# A helical minibinder for a Faecalibacterium Tat signal sequence protein

The binder covered a patch of β-strands and adjoining loops, where exposed hydrophobic side chains lay among several acidic residues and an arginine. This surface belonged to a Faecalibacterium protein annotated as Tat (twin-arginine translocation) pathway signal sequence, of which the chain here may be a single domain. All structures and changes in binding described here were computational predictions, not experimental observations.

Target sequence: MKNITRRGFLQLMAATALVCATAPLTGCGKKNKKKLIIGTWYRQGSDDLAFTIYDDGTCMIDNDYGKGTWSIANEDQFTLTGFYGNSEIFTIIAIDKKSVTFGPPNADKNTDQTIVFWHTAEDAKNNAG

Starting binder, 83 residues: SKKELRRILQKFFRILGGYLPVNRVAVSKEIYRVVDAGSEEAFQEMLDKMEELLEKVKDAEHYEDLKKLYEEAKEAMEEELAQ

In the starting model, the binder's first helix presented a run of basic side chains: Lys3 paired with target Asp47, Arg6 with target Asp48, Arg7 with target Asp62 and Asp64, and Arg14 with target Glu88. The second helix lay against the strands, around target Arg43, Phe90 and Ile115, while binder Ile15 and His62 rested on target Tyr84. A script chose the changes, and each mutant was built on the best design so far and compared with it. Every change refers to a binder residue.

Mutant 1. Asn23Leu with Ser28Glu was predicted to bind far worse than the starting design. Binder Asn23, in a loop, had only grazed target Gln113, while Ser28, in helix 2, had hydrogen-bonded to target Arg43. The mutant could not be placed reliably on the target. Glutamate might seem a natural partner for arginine, but it may have been too long for the space serine occupied; the leucine could also have been responsible.

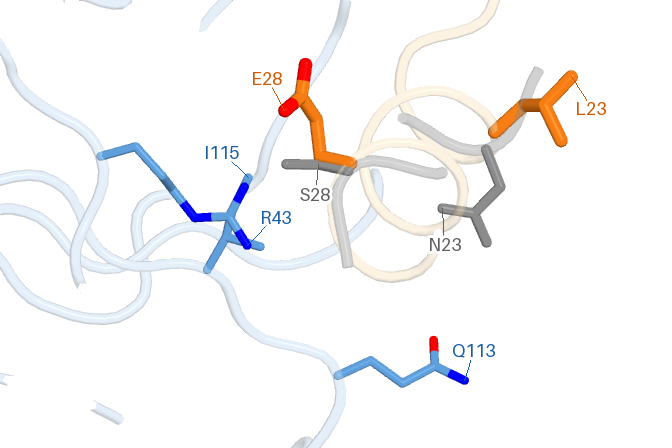
Asn23Leu and Ser28Glu laid onto the earlier pose, with old side chains in gray, new ones in orange, and target Arg43, Gln113 and Ile115 in blue. These views use one predicted model apiece and draw its polar contacts as dashes; the text goes by what most predictions agree on, which may be fewer bonds.

Mutant 2. Arg6Lys and His62Gln together were expected to make a much weaker binder. In helix 1, Arg6 had formed a salt bridge with target Asp48, and the binder's loop residue His62 had leaned against target Tyr84. No dependable binding mode emerged. Lysine kept the charge but lacked arginine's broad guanidinium group, and glutamine gave up histidine's ring, so either contact could have suffered.

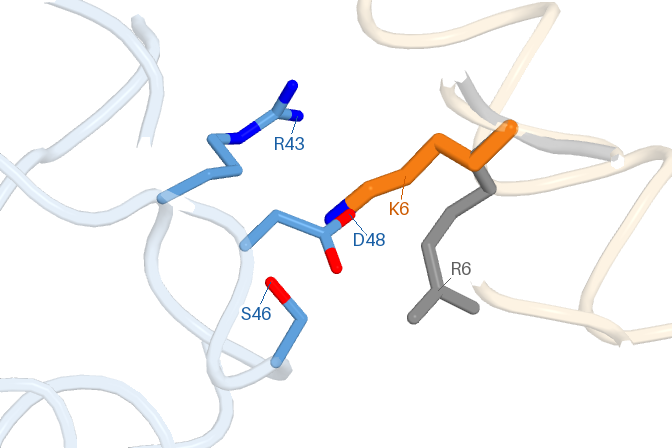
Arg6Lys laid onto the earlier pose, beside target Arg43, Ser46 and Asp48.

Mutant 3. With Val25Lys alone, the design was predicted to bind much worse. This helix 2 valine had nestled among target Phe90, Gly103, Pro104, Gln113, Thr114 and Ile115, and with lysine the model found no convincing complex. A compact hydrophobic side chain suited that largely nonpolar patch. Lysine probably brought both excess length and a charge that was costly to shield from water.

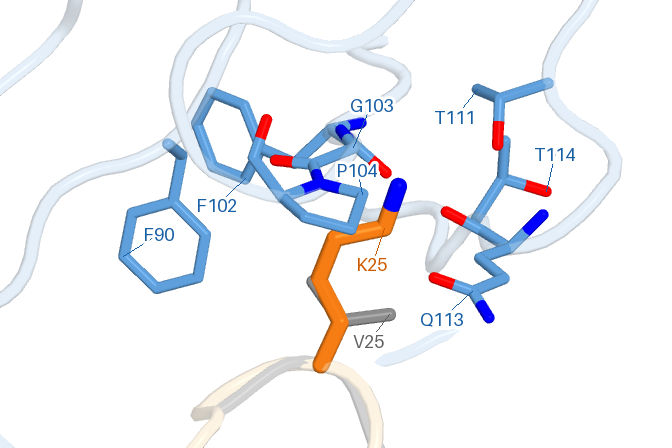
Val25Lys laid onto the earlier pose, among target residues including Phe90, Gly103, Pro104 and Thr114.

Mutant 4. The pair Arg6His and Lys11Tyr, both in helix 1, was predicted to bind far worse. Before the changes, binder Arg6 had paired with target Asp48 and binder Lys11 had lain against target Tyr65; afterwards the binder's position was uncertain. Histidine is shorter than arginine and mostly neutral, so the two changes probably stripped positive charge from a helix facing acidic loops. Their effects could not be separated.

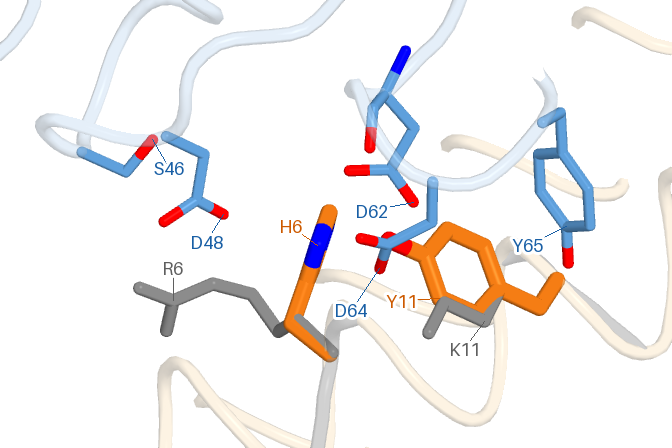
Arg6His and Lys11Tyr laid onto the earlier pose, with target Asp48, Asp62, Asp64 and Tyr65.

Mutant 5. Arg24Gln was expected to give a stronger binder, and this mutant became the best design so far. In helix 2, the arginine had packed against target Glu88 and Phe90 and formed a salt bridge with the glutamate. Glutamine kept the packing without the bridge. Elsewhere, binder Lys3 traded packing for a salt bridge with target Asp48, binder Lys29 gained a hydrogen bond to the backbone of target Thr114, and binder Val25 lost touch with target Gln113. Since binder Arg14 already paired with target Glu88, another arginine there may have cost more in desolvation and repulsion than it returned.

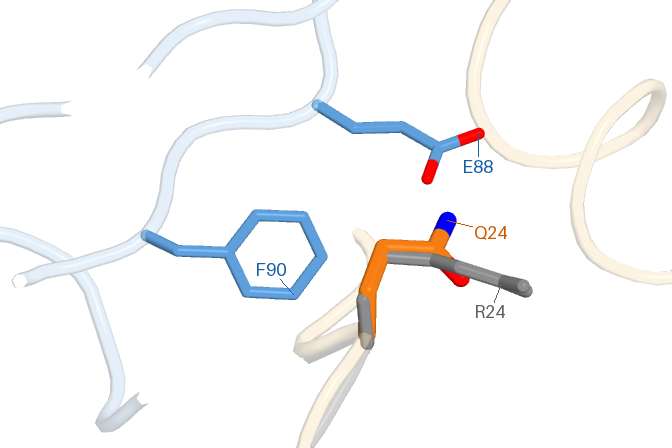
Arg24Gln beside target Glu88 and Phe90.

Mutant 6. Adding Ser28Asp and Glu78Lys produced a design predicted to bind better, and both changes were carried forward. At binder position 28, a hydrogen bond to target Arg43 became a salt bridge, while packing against target Ile115 remained. Binder Arg7 and Lys11 also picked up hydrogen bonds with target Asn63. Position 78, in helix 4, made no persistent contact with either side chain. The aspartate was therefore the likelier contributor, as a short acid within reach of the arginine, although neither change was made alone.

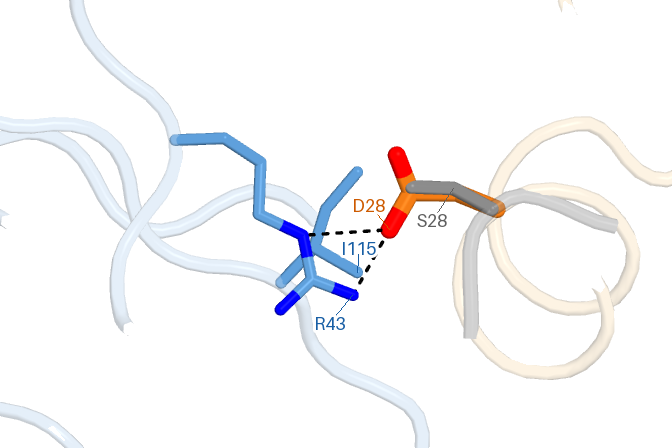
Ser28Asp beside target Arg43 and Ile115.

Mutant 7. Asp28Asn was predicted to bind far worse than the best design so far. Asparagine has nearly the shape of the aspartate that had paired with target Arg43 and touched target Ile115, but it has no charge, and the mutant had no reliable placement. This supported a role for the salt bridge. Still, neutral serine had allowed a defined complex, so the amide itself may also have been a poor fit beside the arginine.

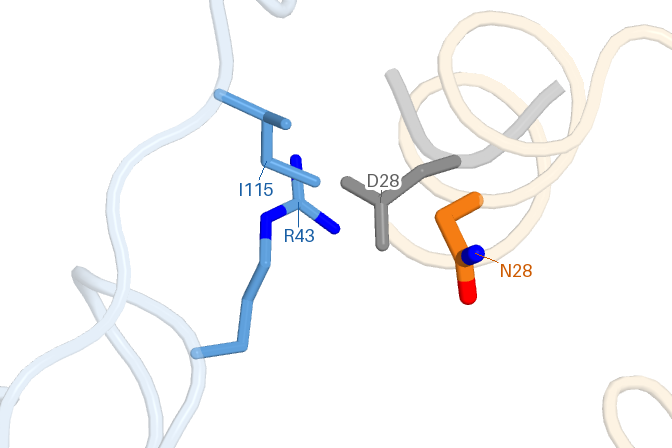
Asp28Asn with target Arg43 and Ile115.

Mutant 8. The Gly18His mutant was expected to be a weaker binder. Glycine, in helix 1, had just brushed target Asn86, and histidine made only glancing contact with target Tyr84, Gly85 and Asn86. The binder shifted, and its Lys11 left target Tyr84 and the backbone of target Asn63 for target Tyr65. The added bulk may have displaced the helix without providing useful packing of its own.

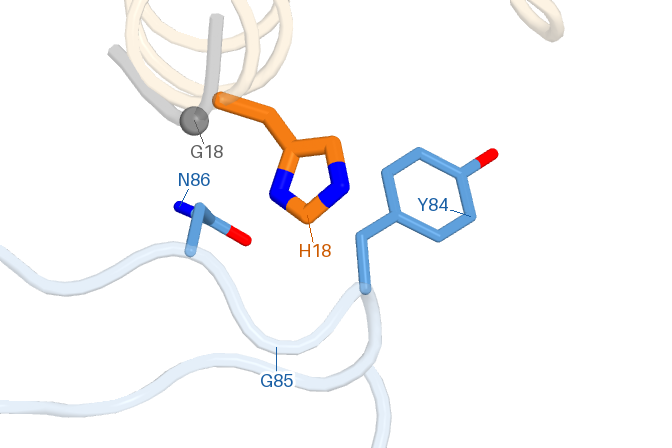
Gly18His near target Tyr84, Gly85 and Asn86.

Mutant 9. Made on its own, Arg6Lys was predicted to bind much worse. Lysine still formed the salt bridge with target Asp48. Further along the helix, binder Arg14 lost a hydrogen bond to the backbone of target Asp62, and binder Lys11 gained contact with target Tyr65. These small differences did not readily explain so large a drop. Arginine's reach and its flat array of hydrogen-bond donors may have mattered beyond its charge.

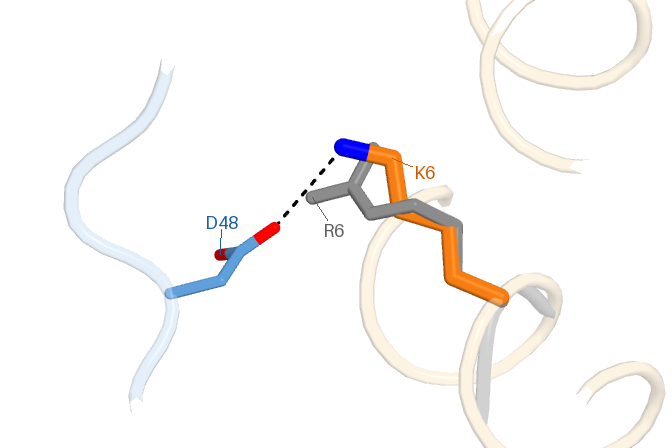
Arg6Lys and target Asp48, with the old binder laid onto the new pose.

Mutant 10. For His62Arg, the expectation was a far weaker binder. The arginine preserved the binder loop's packing against target Tyr84 and added a hydrogen bond to that residue's backbone. Meanwhile, binder Lys11 exchanged its contacts with target Asn63 for packing on target Asp64, and binder Arg14 lost its bond to the backbone of target Asp62. The local gain may have come at the expense of how helix 1 was seated.

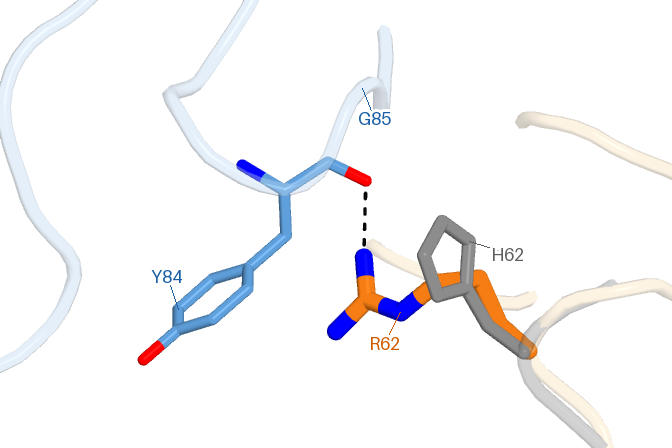
His62Arg with target Tyr84 and Gly85, the old binder laid onto the new pose.

Mutant 11. Asn23Glu was predicted to bind better and was kept in the best design so far. Both side chains at this loop position packed against target Pro104, and the glutamate formed no salt bridge. New hydrogen bonds appeared elsewhere: binder Arg7 to target Asn63, the backbone of binder Ile15 to target Asn86, and binder Asp65 to target Tyr84. Binder Lys11 lost its packing on target Asn63 and Tyr84. A subtle settling of the interface was plausible, but the local contact did not explain the gain.

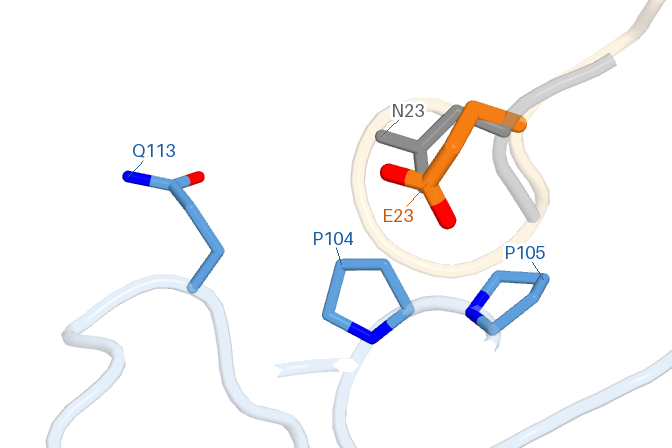
Asn23Glu near target Pro104, Pro105 and Gln113.

Mutant 12. Combining Arg6Leu with Arg7Gln was expected to make a much weaker binder. Binder Arg6 had bridged to target Asp48, while binder Arg7 had bridged to target Asp62 and both packed against and hydrogen-bonded to target Asn63. With neutral replacements, the model gave no trustworthy arrangement of the complex. Losing these neighbouring charges probably released helix 1 from the acidic loops, though the share due to position 7 was unknown.

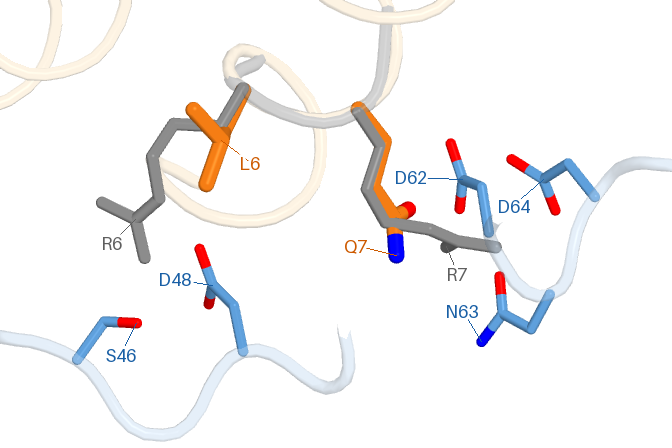
Arg6Leu and Arg7Gln laid onto the earlier pose, facing target Asp48, Asp62, Asn63 and Asp64.

Mutant 13. The design carrying Glu23Gln and Lys29Tyr was predicted to bind far worse. Binder residue 23 left target Pro104 and merely skimmed target Glu88. In helix 2, the tyrosine retained lysine's contact with target Ile115 and also reached target Arg43. The binder moved, bringing its Gln10 and Lys11 onto target Asn63, but binder Lys3 lost its bridge to target Asp47, and binder Arg14 lost a hydrogen bond to target Asn86 and packing on target Glu88. Either the missing acid or the bulky ring could have driven the shift.

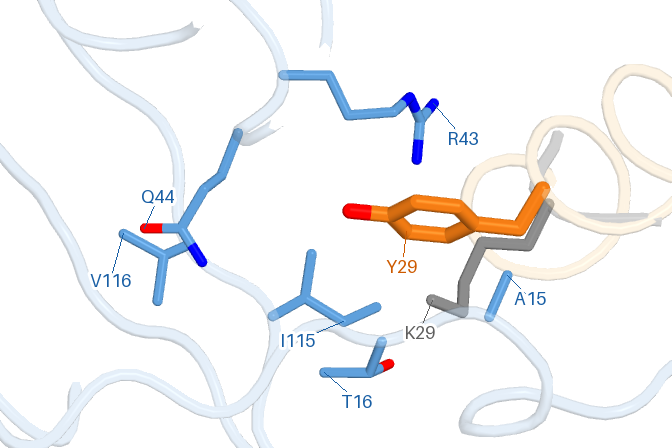
Lys29Tyr near target Arg43, Gln44, Ile115 and Val116, with the old binder laid onto the new pose.

Mutant 14. Glu23Asp was expected to yield a far weaker binder. Aspartate kept the charge but, being one methylene shorter, scarcely reached target Pro104. Binder Arg7 also lost its hydrogen bond to target Asn63. Negative charge alone thus appeared insufficient; glutamate's length may have let it lie against the proline ring while keeping its carboxylate in water.

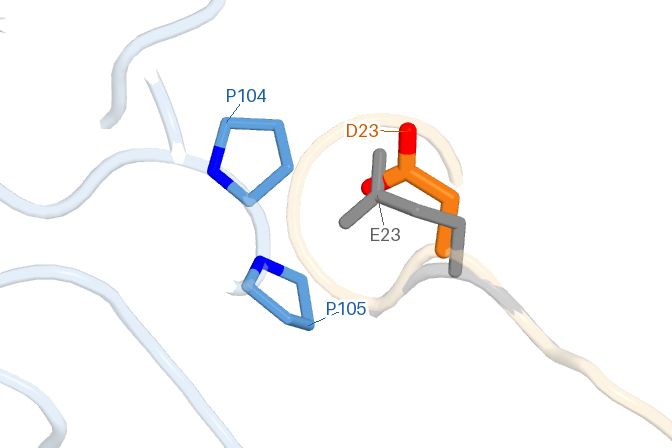
Glu23Asp beside target Pro104 and Pro105.

Mutant 15. With His62Leu and Asp65Phe, the binder was predicted to bind much worse. Both original residues had engaged target Tyr84, the loop histidine by packing and the helix 4 aspartate by a hydrogen bond. Leucine made no lasting contact, and phenylalanine hardly met the tyrosine. The pose shifted, and hydrogen bonds from binder Arg7 to target Asn63 and from binder Ile15 to target Asn86 disappeared. Hydrophobic side chains apparently could not replace this polar pair, though neither change could be singled out.

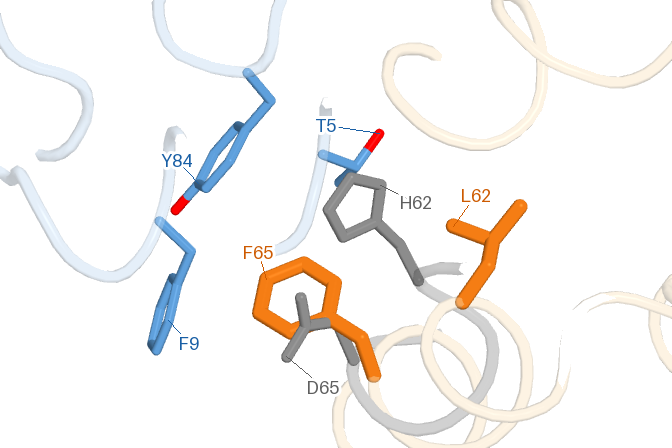
His62Leu and Asp65Phe with target Thr5, Phe9 and Tyr84, the old binder laid onto the new pose.

Mutant 16. Lys3Arg together with Gln24Arg was predicted to bind worse. In helix 1, Lys3 had bridged to target Asp47 and packed on target Asp48, whereas arginine bridged to the latter instead. Binder Arg24 recovered its salt bridge with target Glu88 and kept the packing there and on target Phe90. Binder Arg7 and Ile15 lost their hydrogen bonds to target Asn63 and Asn86. The result agreed with the earlier preference for glutamine at position 24, leaving the effect of Lys3Arg unresolved.

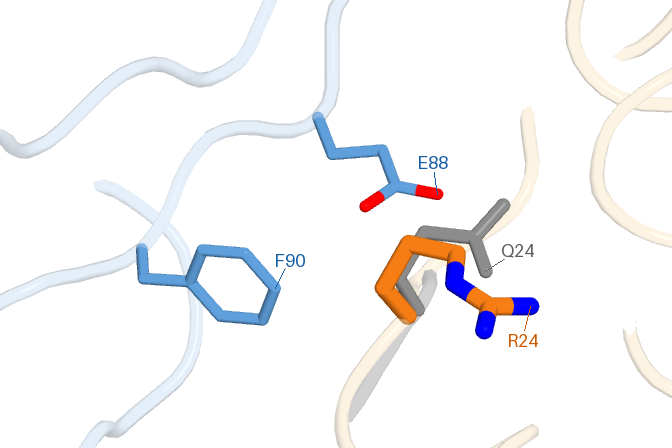
Gln24Arg with target Glu88 and Phe90, the old binder laid onto the new pose.

Mutant 17. Arg6Lys, now in the design containing Glu23, was expected to give a much weaker binder. As in mutant 9, the salt bridge to target Asp48 survived. Binder Lys3 also bridged to that aspartate, while binder Arg7 gained packing on target Asp62 and lost its hydrogen bond to target Asn63. The contacts again explained little, but the same outcome in both backgrounds suggested a specific preference for arginine.

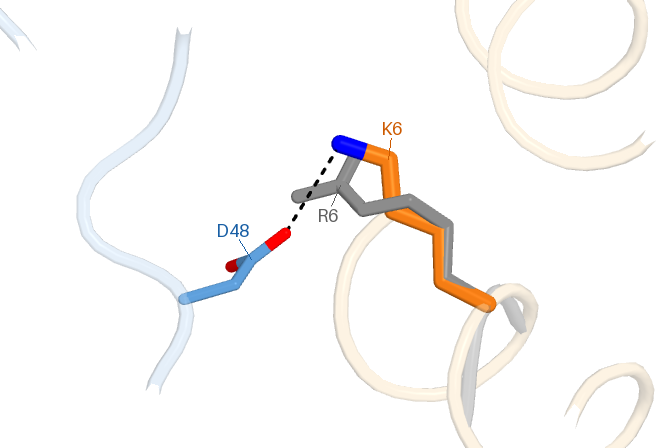
Arg6Lys beside target Asp48, with the old binder superimposed on the new pose.

Mutant 18. The Glu23Arg mutant was predicted to bind far worse. Where glutamate had rested on target Pro104, arginine found no stable partner. Binder Lys11 gained contact with target Tyr65, and binder Arg7 lost its hydrogen bond to target Asn63. Taken with the asparagine and aspartate results, this suggested that the loop position favored sufficient length and negative charge together, although no partner for that charge was evident.

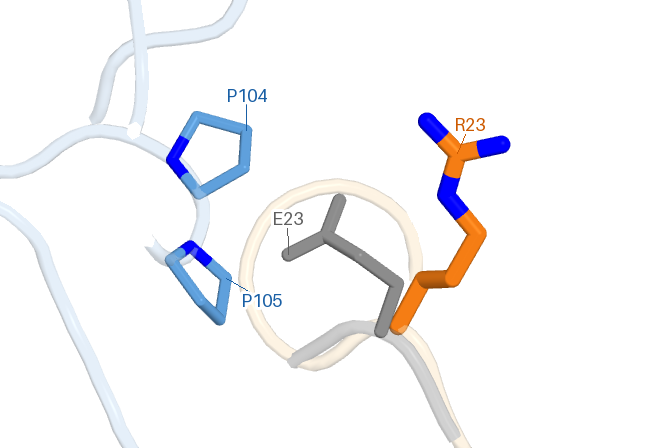
Glu23Arg near target Pro104 and Pro105.

The best design overall was mutant 11, carrying Asn23Glu, Arg24Gln, Ser28Asp and Glu78Lys. It was predicted to bind far better than the starting design, and its interface was modelled with confidence.

Final binder: SKKELRRILQKFFRILGGYLPVEQVAVDKEIYRVVDAGSEEAFQEMLDKMEELLEKVKDAEHYEDLKKLYEEAKEAMKEELAQ

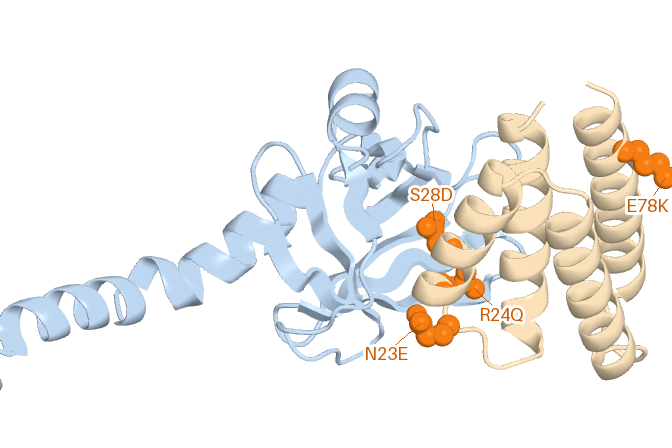
The final complex, with the target in pale blue, the binder in pale orange, and side chains that differ from the start as orange spheres.

Against this target, the predictions favored a basic first helix, with binder Lys3, Arg6, Arg7 and Arg14 paired with target Asp47, Asp48, Asp62 and Glu88, respectively. The evidence was clearest at binder position 6, where even lysine was a poor substitute. On the second helix, they favored a compact hydrophobic Val25 against the patch around target Phe90, a neutral Gln24 beside it, and a short acidic Asp28 facing target Arg43. Binder Lys29 and Tyr32 completed that face, and glutamate was the preferred binder residue at position 23, against target Pro104. Binder Ile15, His62 and Asp65 gathered around target Tyr84.

The predictions argued against lysine at binder position 25, asparagine at 28, aspartate or arginine at 23, histidine in place of the glycine at 18, arginine at 62, and a hydrophobic pair at 62 and 65. They also favored judging the interface as a whole, since an extra salt bridge or hydrogen bond at the changed residue sometimes accompanied weaker predicted binding.